A minibinder against the RNA-binding protein Hfq

A phenylalanine on a helix of the target lay at the heart of this site, near a strand and a hydrophobic loop that both offered backbone hydrogen bonds to a partner. The target was the RNA-binding protein Hfq from Bacillota, and the binder was a miniprotein of 74 residues. All structures and effects described here were predictions from a structural model, plausible but untested by experiment.

Target sequence: MNKQQNNLQDIFLNSARKNKMPVTIYLSTGFQINGTVKGFDSFTVILDSEGKQMLIYKHAITTVTPEKPILFVDNES

Starting binder: SSVEIEEGDYFIKLVIERNPDGTYTLFFFVRRKDGSEWYLIFLIFNISPSEVRALTRAEFEEMMREVLRRFLAR

Co-folded model of the target and the binder:
């Protein structure tokens, strides 16, 4: 990776993973999945939903709602 | 780019960010008018460039107000 890119999606996913913040993910198929983010990369998210590890392709996601508001501070570091 | 409006005791901010695959993610933030901190409350993934271009300002603002309303009802 030749260029660091601060992007809000990565910031959100990292925050959700570190804080074990439950999220609701809606898929393009109409399915809803509730769980916590265990990891992610450029194309996928690993969600733990009721003890099942699920690999979700980002292109299949429609919306994401965190269970609680996530504080975003201006980028200082 | 971003759009910011006010509603009741809140400011609502929508940030539109381009993903590596050329689609966009929409991030919805709220801040109390008497506060200084922004909170992310909702995300929409995988909006195509043509879909973003097709949405009017009024449609963006309606989405923002609806997101706030649902958040406050929780």
């Amino acid at each position: 990776m030749n260029k660091q890119q601060n992007n809000l999606q990565d910031i959100f996913l990292n925050s959700a993973r570190k804080n074990k913040m439950p999220v609701t993910i809606y898929l393009s198929t109409g399915f809803q999945i509730n769980g916590t983010v265990k990891g992610f990369d450029s194309f996928t998210v690993i969600l733990d939903s009721e003890g099942k590890q699920m690999l979700i392709y980002k292109h299949a996601i429609t919306t994401v709602t965190p269970e609680k508001p996530i504080l975003f501070v201006d980028n200082e570091s | 780019s971003s759009v910011e409006i006010e509603e009741g005791d809140y400011f609502i901010k929508l940030v539109i960010e381009r993903n590596p695959d050329g689609t966009y993610t929409l991030f919805f933030f709220v801040r109390r008018k008497d506060g200084s901190e922004w909170y992310l409350i909702f995300l929409i993934f995988n909006i195509s460039p043509s879909e973003v271009r097709a949405l009017t300002r009024a449609e963006f603002e309606e989405m923002m107000r609806e997101v706030l309303r649902r958040f406050l009802a929780r």

In the starting design, the binder's fourth strand and the loop before it ran along the target. Binder Phe45 and Leu43 formed backbone hydrogen bonds with Thr62 and Val64 of the target's strand, while binder Leu40 and Trp38 paired with Ile70 and Phe72 of its loop. The side chains of Leu40 and Leu43 met the helical phenylalanine, target Phe12. The binder's second and third strands covered target Asn7, Leu8 and Gln9, and its terminal Arg74 reached the backbone of target Glu67. Each new design was built from and compared with the reference, meaning the best design up to that point.

E17Y was predicted to diminish binding severely. Glu17, on the binder's second strand, had rested against target Asn7 and Leu8 and hydrogen-bonded to the Leu8 backbone. With tyrosine, the binder could not be placed reliably, so its new contacts were unknown. A bulky ring was probably a poor substitute for a carboxylate able to accept a backbone hydrogen bond.

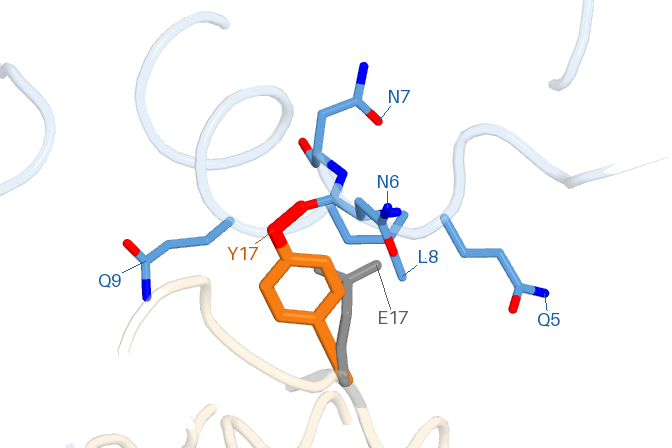
E17Y near target Asn7, Leu8 and Gln9, with the old side chain in gray, the new one in orange and target residues in blue. Dashes in these pictures mark polar contacts in a single prediction; the text goes by what most predictions agree on, which may be fewer bonds.

L40I was predicted to boost binding, and this design became the reference. Like leucine, isoleucine at this fourth-strand position touched target Phe12 and Phe72 and kept the backbone bond to Ile70, while binder Leu43 lost its side-chain contact with target Val64. The contacts did not explain the gain, although the preference of beta-branched residues for strands may have contributed.

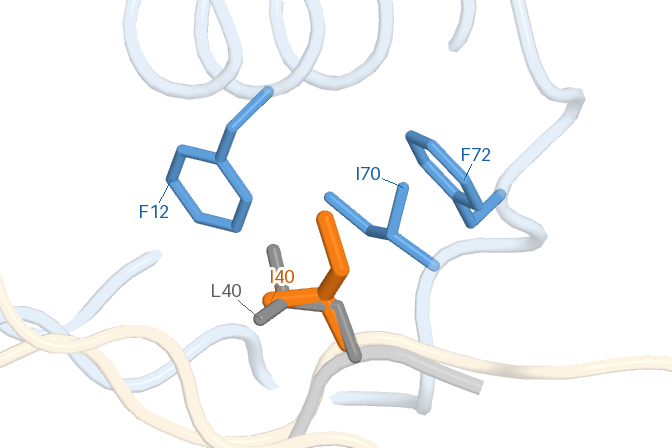
L40I beside target Phe12, Ile70 and Phe72.

The calculation strongly disfavored F27V+L43V+F45L. On the binder's third strand, Val27 still reached target Leu8 but no longer Gln9. On the fourth, Leu45 kept target Gln9 and Ile61 but lost Val64, and Val43 retained the partners of leucine. Binder Asn46 also came away from target His59. Smaller side chains probably left the interface underfilled, but the loss could not be assigned to any one of them.

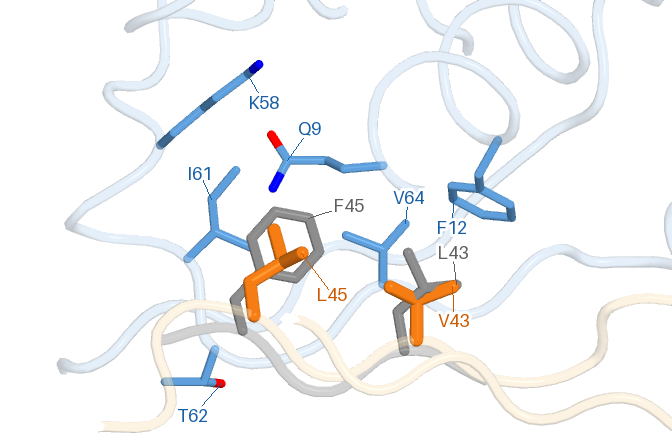
F45L and L43V with target Gln9, Phe12, Ile61 and Val64.

E37D+F42A+E66A was expected to reduce affinity. Binder Phe42 had lain against target Thr63, whereas alanine only grazed Val64, Thr65 and Pro66, and nearby binder Ile44 lost its hold on Thr63 as well. Loop residue 37 stayed against target Leu71, and position 66, in the binder's second helix, had no lasting target contact in either form. Uncovering the target's strand seemed the likeliest cost.

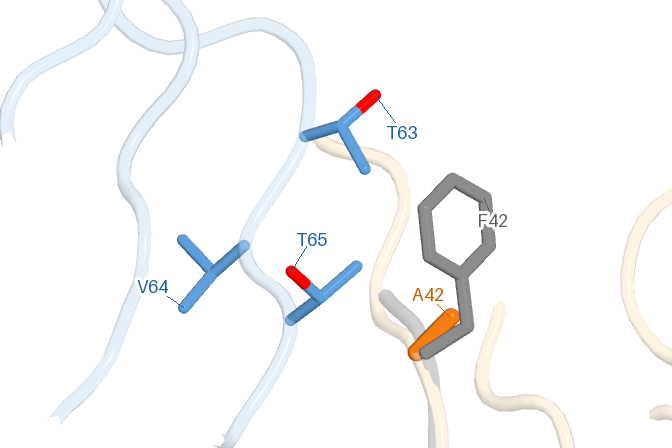
F42A opposite target Thr63, Val64 and Thr65.

With L43V alone, the design was predicted to bind worse. Valine preserved both the contact with target Phe12 and the backbone bond to Val64, and binder Glu17 even gained a hydrogen bond to the backbone of target Gln9. Since no partner was lost, the cause was uncertain. The shorter side chain may have fitted less snugly against the Phe12 ring.

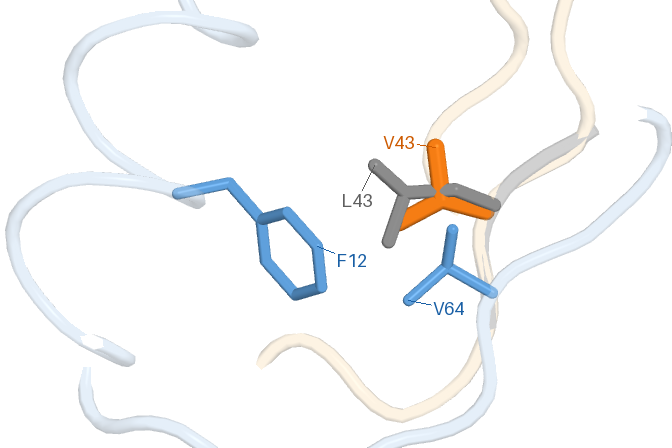
L43V next to target Phe12 and Val64.

E37D+L55M+F60M was expected to enhance affinity, and these substitutions joined L40I in the reference. Asp37 leaned on target Leu71 as glutamate had. Binder positions 55, in a loop, and 60, in the second helix, made no persistent contact with the target before or after. The contacts offered no explanation, and a subtle effect of the shorter acid could not be separated from an effect of the methionines on the binder's own fold.

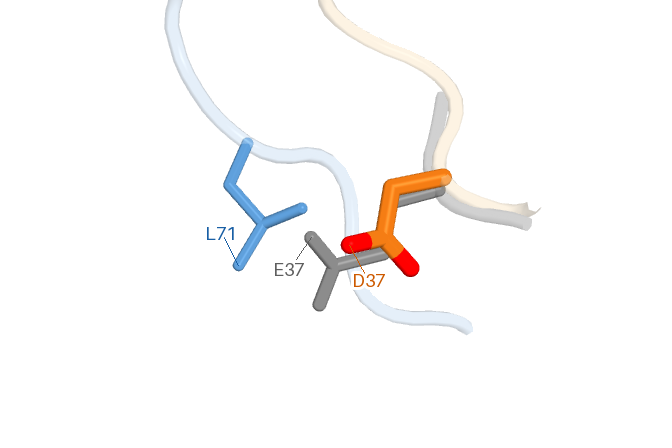
E37D alongside target Leu71.

Against this new reference, N19D+L43V+F45L was predicted to bind far worse. Binder Leu45 held its backbone bond to target Thr62 but lost the packing that phenylalanine had made with Gln9, Ile61 and Val64. Val43 kept the same partners, and residue 19, on the second strand, only brushed target Gln9 in either form. The missing ring was the most visible change, though its cost was not isolated.

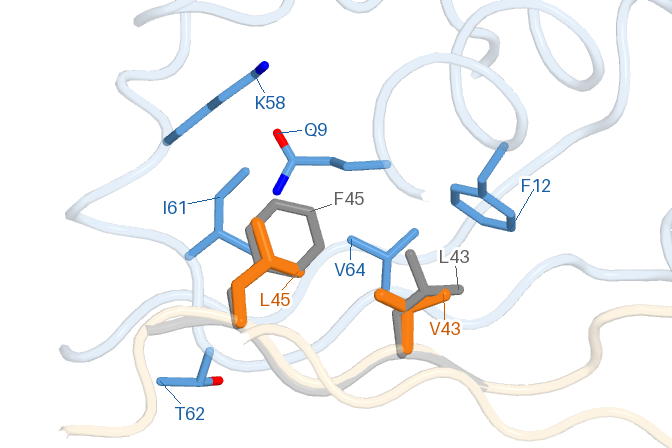
F45L and L43V among target Gln9, Phe12, Ile61, Thr62 and Val64.

L43V by itself, now made in the updated reference, was strongly disfavored by the calculation. Valine again touched target Phe12 and paired with Val64, and binder Glu17 again picked up a bond to the backbone of target Gln9. Valine generally suits strands, so the repeated penalty suggested that the reach and shape of leucine mattered more here than strand preference.

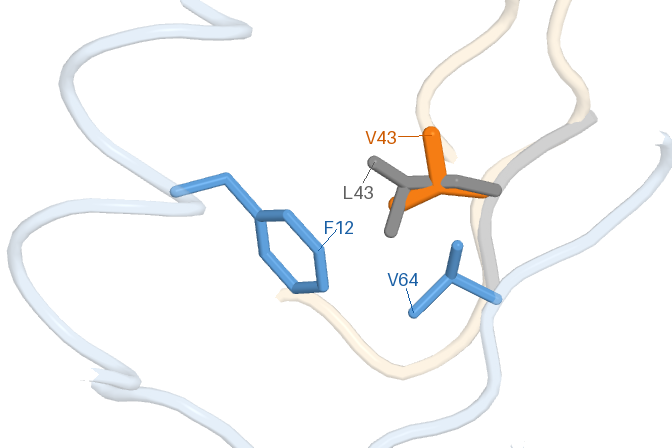
L43V with target Phe12 and Val64.

E17D+F29I+R74L was expected to reduce affinity sharply. Binder Asp17 kept its packing and hydrogen bond with target Leu8 but no longer reached Asn7, and binder Val15 lost Leu8. Ile29, on the third strand, still met target Phe72. Arg74 had bonded to the backbone of target Pro66 and Glu67 and lain against Glu67, all of which leucine gave up. New packing of binder Trp38 on target Phe72 and binder Leu43 on target Val64 evidently did not compensate.

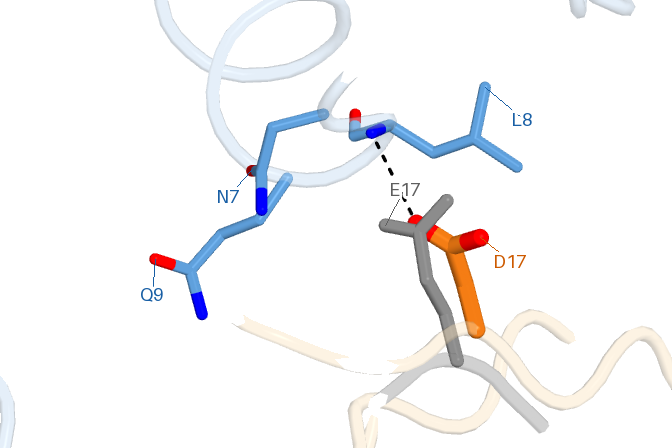
E17D beside target Asn7, Leu8 and Gln9.

R74I alone was predicted to diminish binding greatly. Isoleucine at the binder's C-terminus found no stable partner, and the interactions with target Pro66 and Glu67 disappeared. Arginine is long and can donate hydrogen bonds to exposed backbone carbonyls, which neither isoleucine nor leucine can do with its side chain. Its positive charge may also have suited the acidic Glu67.

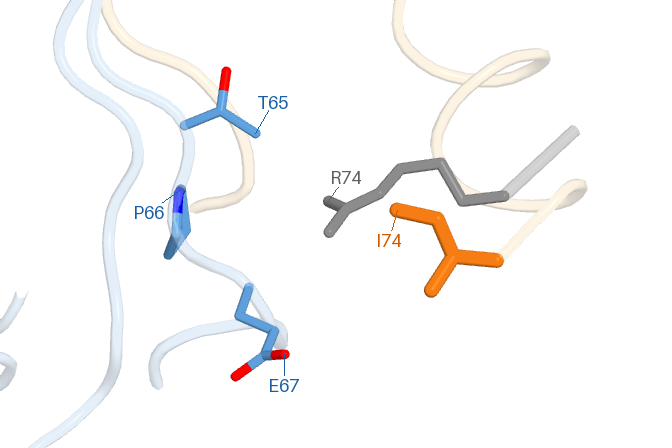
R74I near target Thr65, Pro66 and Glu67.

The F42S design was predicted to bind much worse. Serine lost the contact with target Thr63 and only skimmed the stretch from Thr63 to Pro66. Together with the earlier design containing alanine, this suggested that binder position 42 needed a large side chain to cover the target's strand, where threonine offers a methyl group for nonpolar packing.

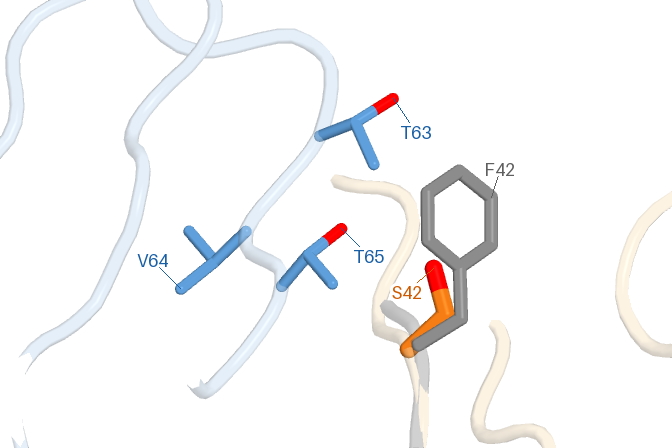
F42S facing target Thr63, Val64 and Thr65.

F27Y+I41P+F42Y was heavily disfavored by the calculation, and no trustworthy arrangement of the complex emerged. In the reference, binder Phe27 had covered target Leu8 and Gln9, Ile41 had met Pro69, and Phe42 had met Thr63. Proline lacks an amide hydrogen and could have distorted the pairing strand, but the added tyrosine hydroxyls might also have interfered.

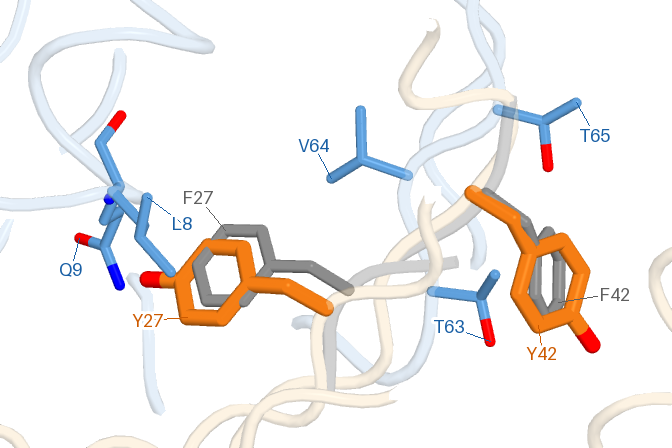
F42Y and F27Y with target Leu8, Gln9, Thr63, Val64 and Thr65.

A large drop in affinity was expected for L43M. Methionine kept the contact with target Phe12 and the backbone bond to Val64, and it added packing against Val64, so the contacts did not account for the result. With both a shorter and a longer hydrophobic residue disfavored, binder position 43 appeared to depend on the particular shape of leucine.

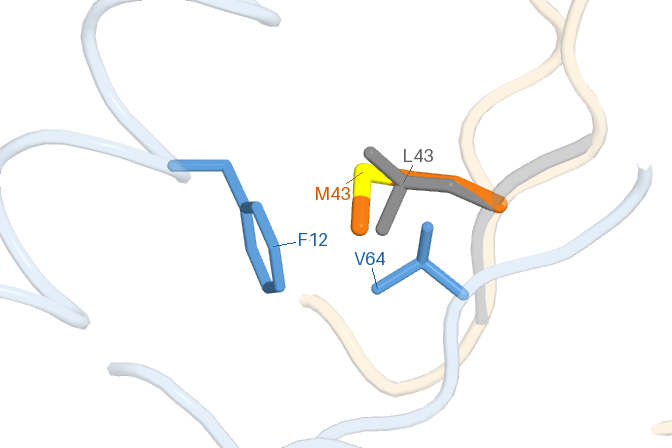
L43M beside target Phe12 and Val64.

N19Y+Y39M+I40L was predicted to diminish binding markedly. Binder Tyr19 gained packing and a backbone-directed hydrogen bond at target Gln9, while Met39 kept target Pro69 and Leu71 but lost the contact tyrosine had made with Ile70. Leu40 had the same partners as isoleucine, and binder Leu43 regained target Val64. Undoing the favorable L40I and removing the ring at 39 plausibly outweighed the new contacts, though Tyr19 itself may not have helped.

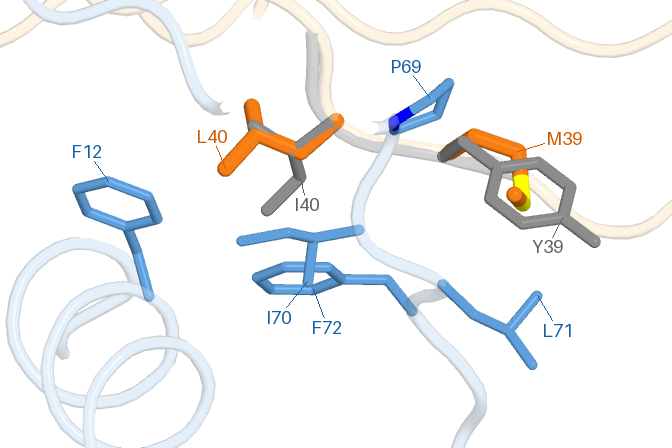
I40L and Y39M against target Phe12, Pro69, Ile70, Leu71 and Phe72.

Y39S+L43K+F45I was predicted to bind far worse, with no dependable placement of the binder. All of these positions lay on the fourth strand, where Tyr39 had spanned target Pro69 to Leu71, Leu43 had met Phe12, and Phe45 had contacted Gln9, Ile61 and Val64. Removing both rings while bringing a charge up to Phe12 probably dismantled much of the hydrophobic interface.

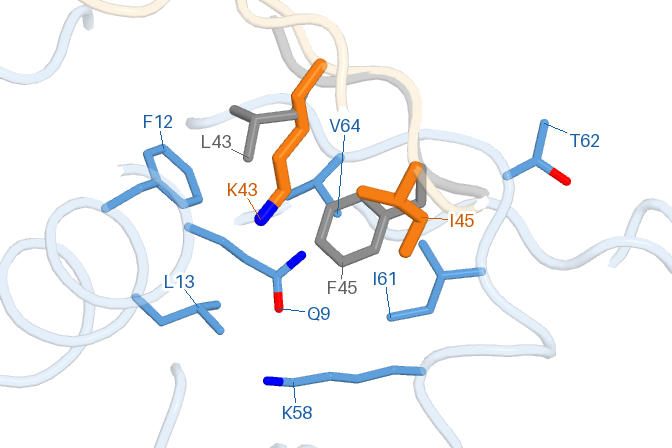
F45I and L43K laid onto the reference's pose, with target Gln9, Phe12, Leu13, Ile61 and Val64.

I41V was expected to reduce affinity. Valine, on the binder's fourth strand, still sat against target Pro69, as isoleucine had. It keeps the beta branch but is a carbon smaller, so it may have covered the proline ring less completely.

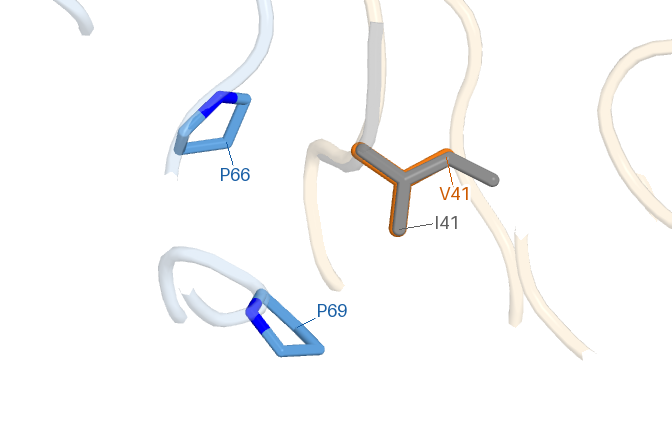
I41V near target Pro66 and Pro69.

I41T, at the same position, was predicted to bind far worse than the reference. The contact with target Pro69 again persisted. Threonine has nearly the shape of valine, with a hydroxyl in place of a methyl, so its larger penalty suggested that this proline surface preferred a nonpolar partner.

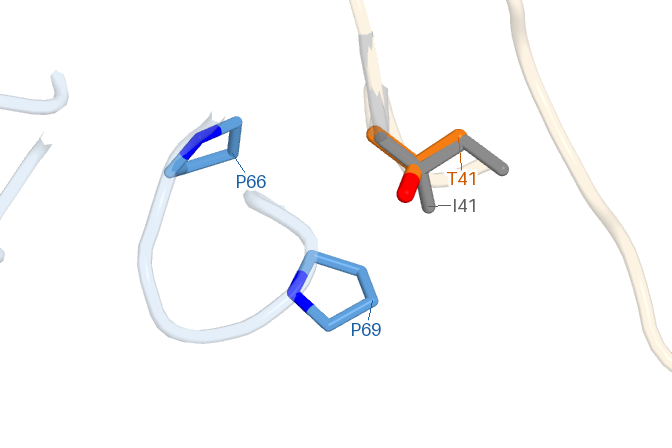
I41T near target Pro66 and Pro69.

The calculation strongly disfavored F45Q and yielded no reliable bound structure. Binder Phe45 had nestled among target Gln9, Ile61 and Val64 while its backbone paired with Thr62. Polar, flexible glutamine was probably unable to fill this largely hydrophobic spot, in line with the poor showing of the combinations that placed leucine or isoleucine there.

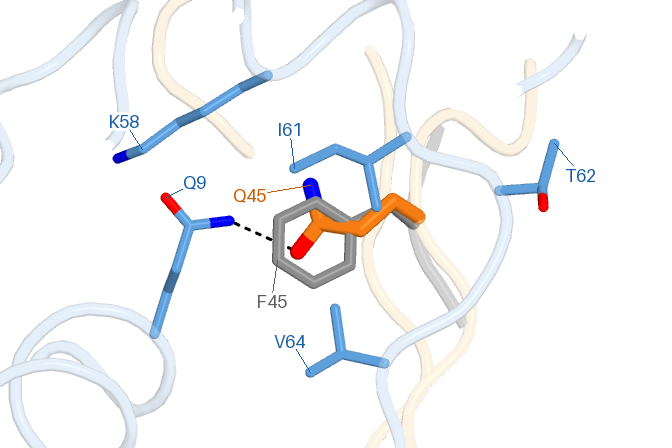
F45Q among target Gln9, Lys58, Ile61, Thr62 and Val64.

The best design overall carried E37D+L40I+L55M+F60M. It was predicted to bind far better than the starting design, and its interface was modelled with confidence.

Final binder: SSVEIEEGDYFIKLVIERNPDGTYTLFFFVRRKDGSDWYIIFLIFNISPSEVRAMTRAEMEEMMREVLRRFLAR

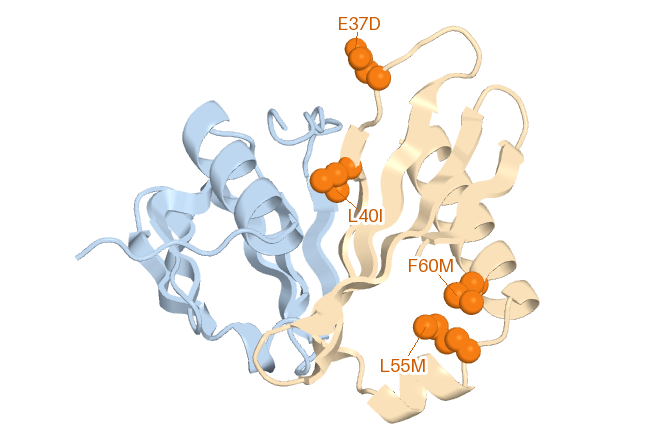
The whole final complex, with the target in pale blue, the binder in pale orange and the side chains that differ from the start as orange spheres.

Taken together, the predictions favored a binder whose backbone paired with target Thr62, Val64, Ile70 and Phe72 and carried closely fitted hydrophobic side chains. Around target Phe12, they preferred isoleucine at binder position 40 and leucine at 43. They also favored phenylalanine at 45 against target Gln9, Ile61 and Val64, a large ring at 42 over Thr63, and isoleucine at 41 against Pro69. Support for binder Phe27 and Tyr39, and for Asp37, Met55 and Met60, came only from combined substitutions.

Around this core, the predictions favored long polar side chains that reached the target's backbone, namely binder Glu17 at target Leu8 and binder Arg74 at target Pro66 and Glu67. The changes to avoid were tyrosine at 17, an aliphatic residue at 74, smaller or polar residues at 41, 42 and 45, valine or methionine at 43, and probably proline or a buried charge in the pairing strand. Keeping or adding contacts did not ensure better predicted binding, and even conservative changes along that strand could be costly.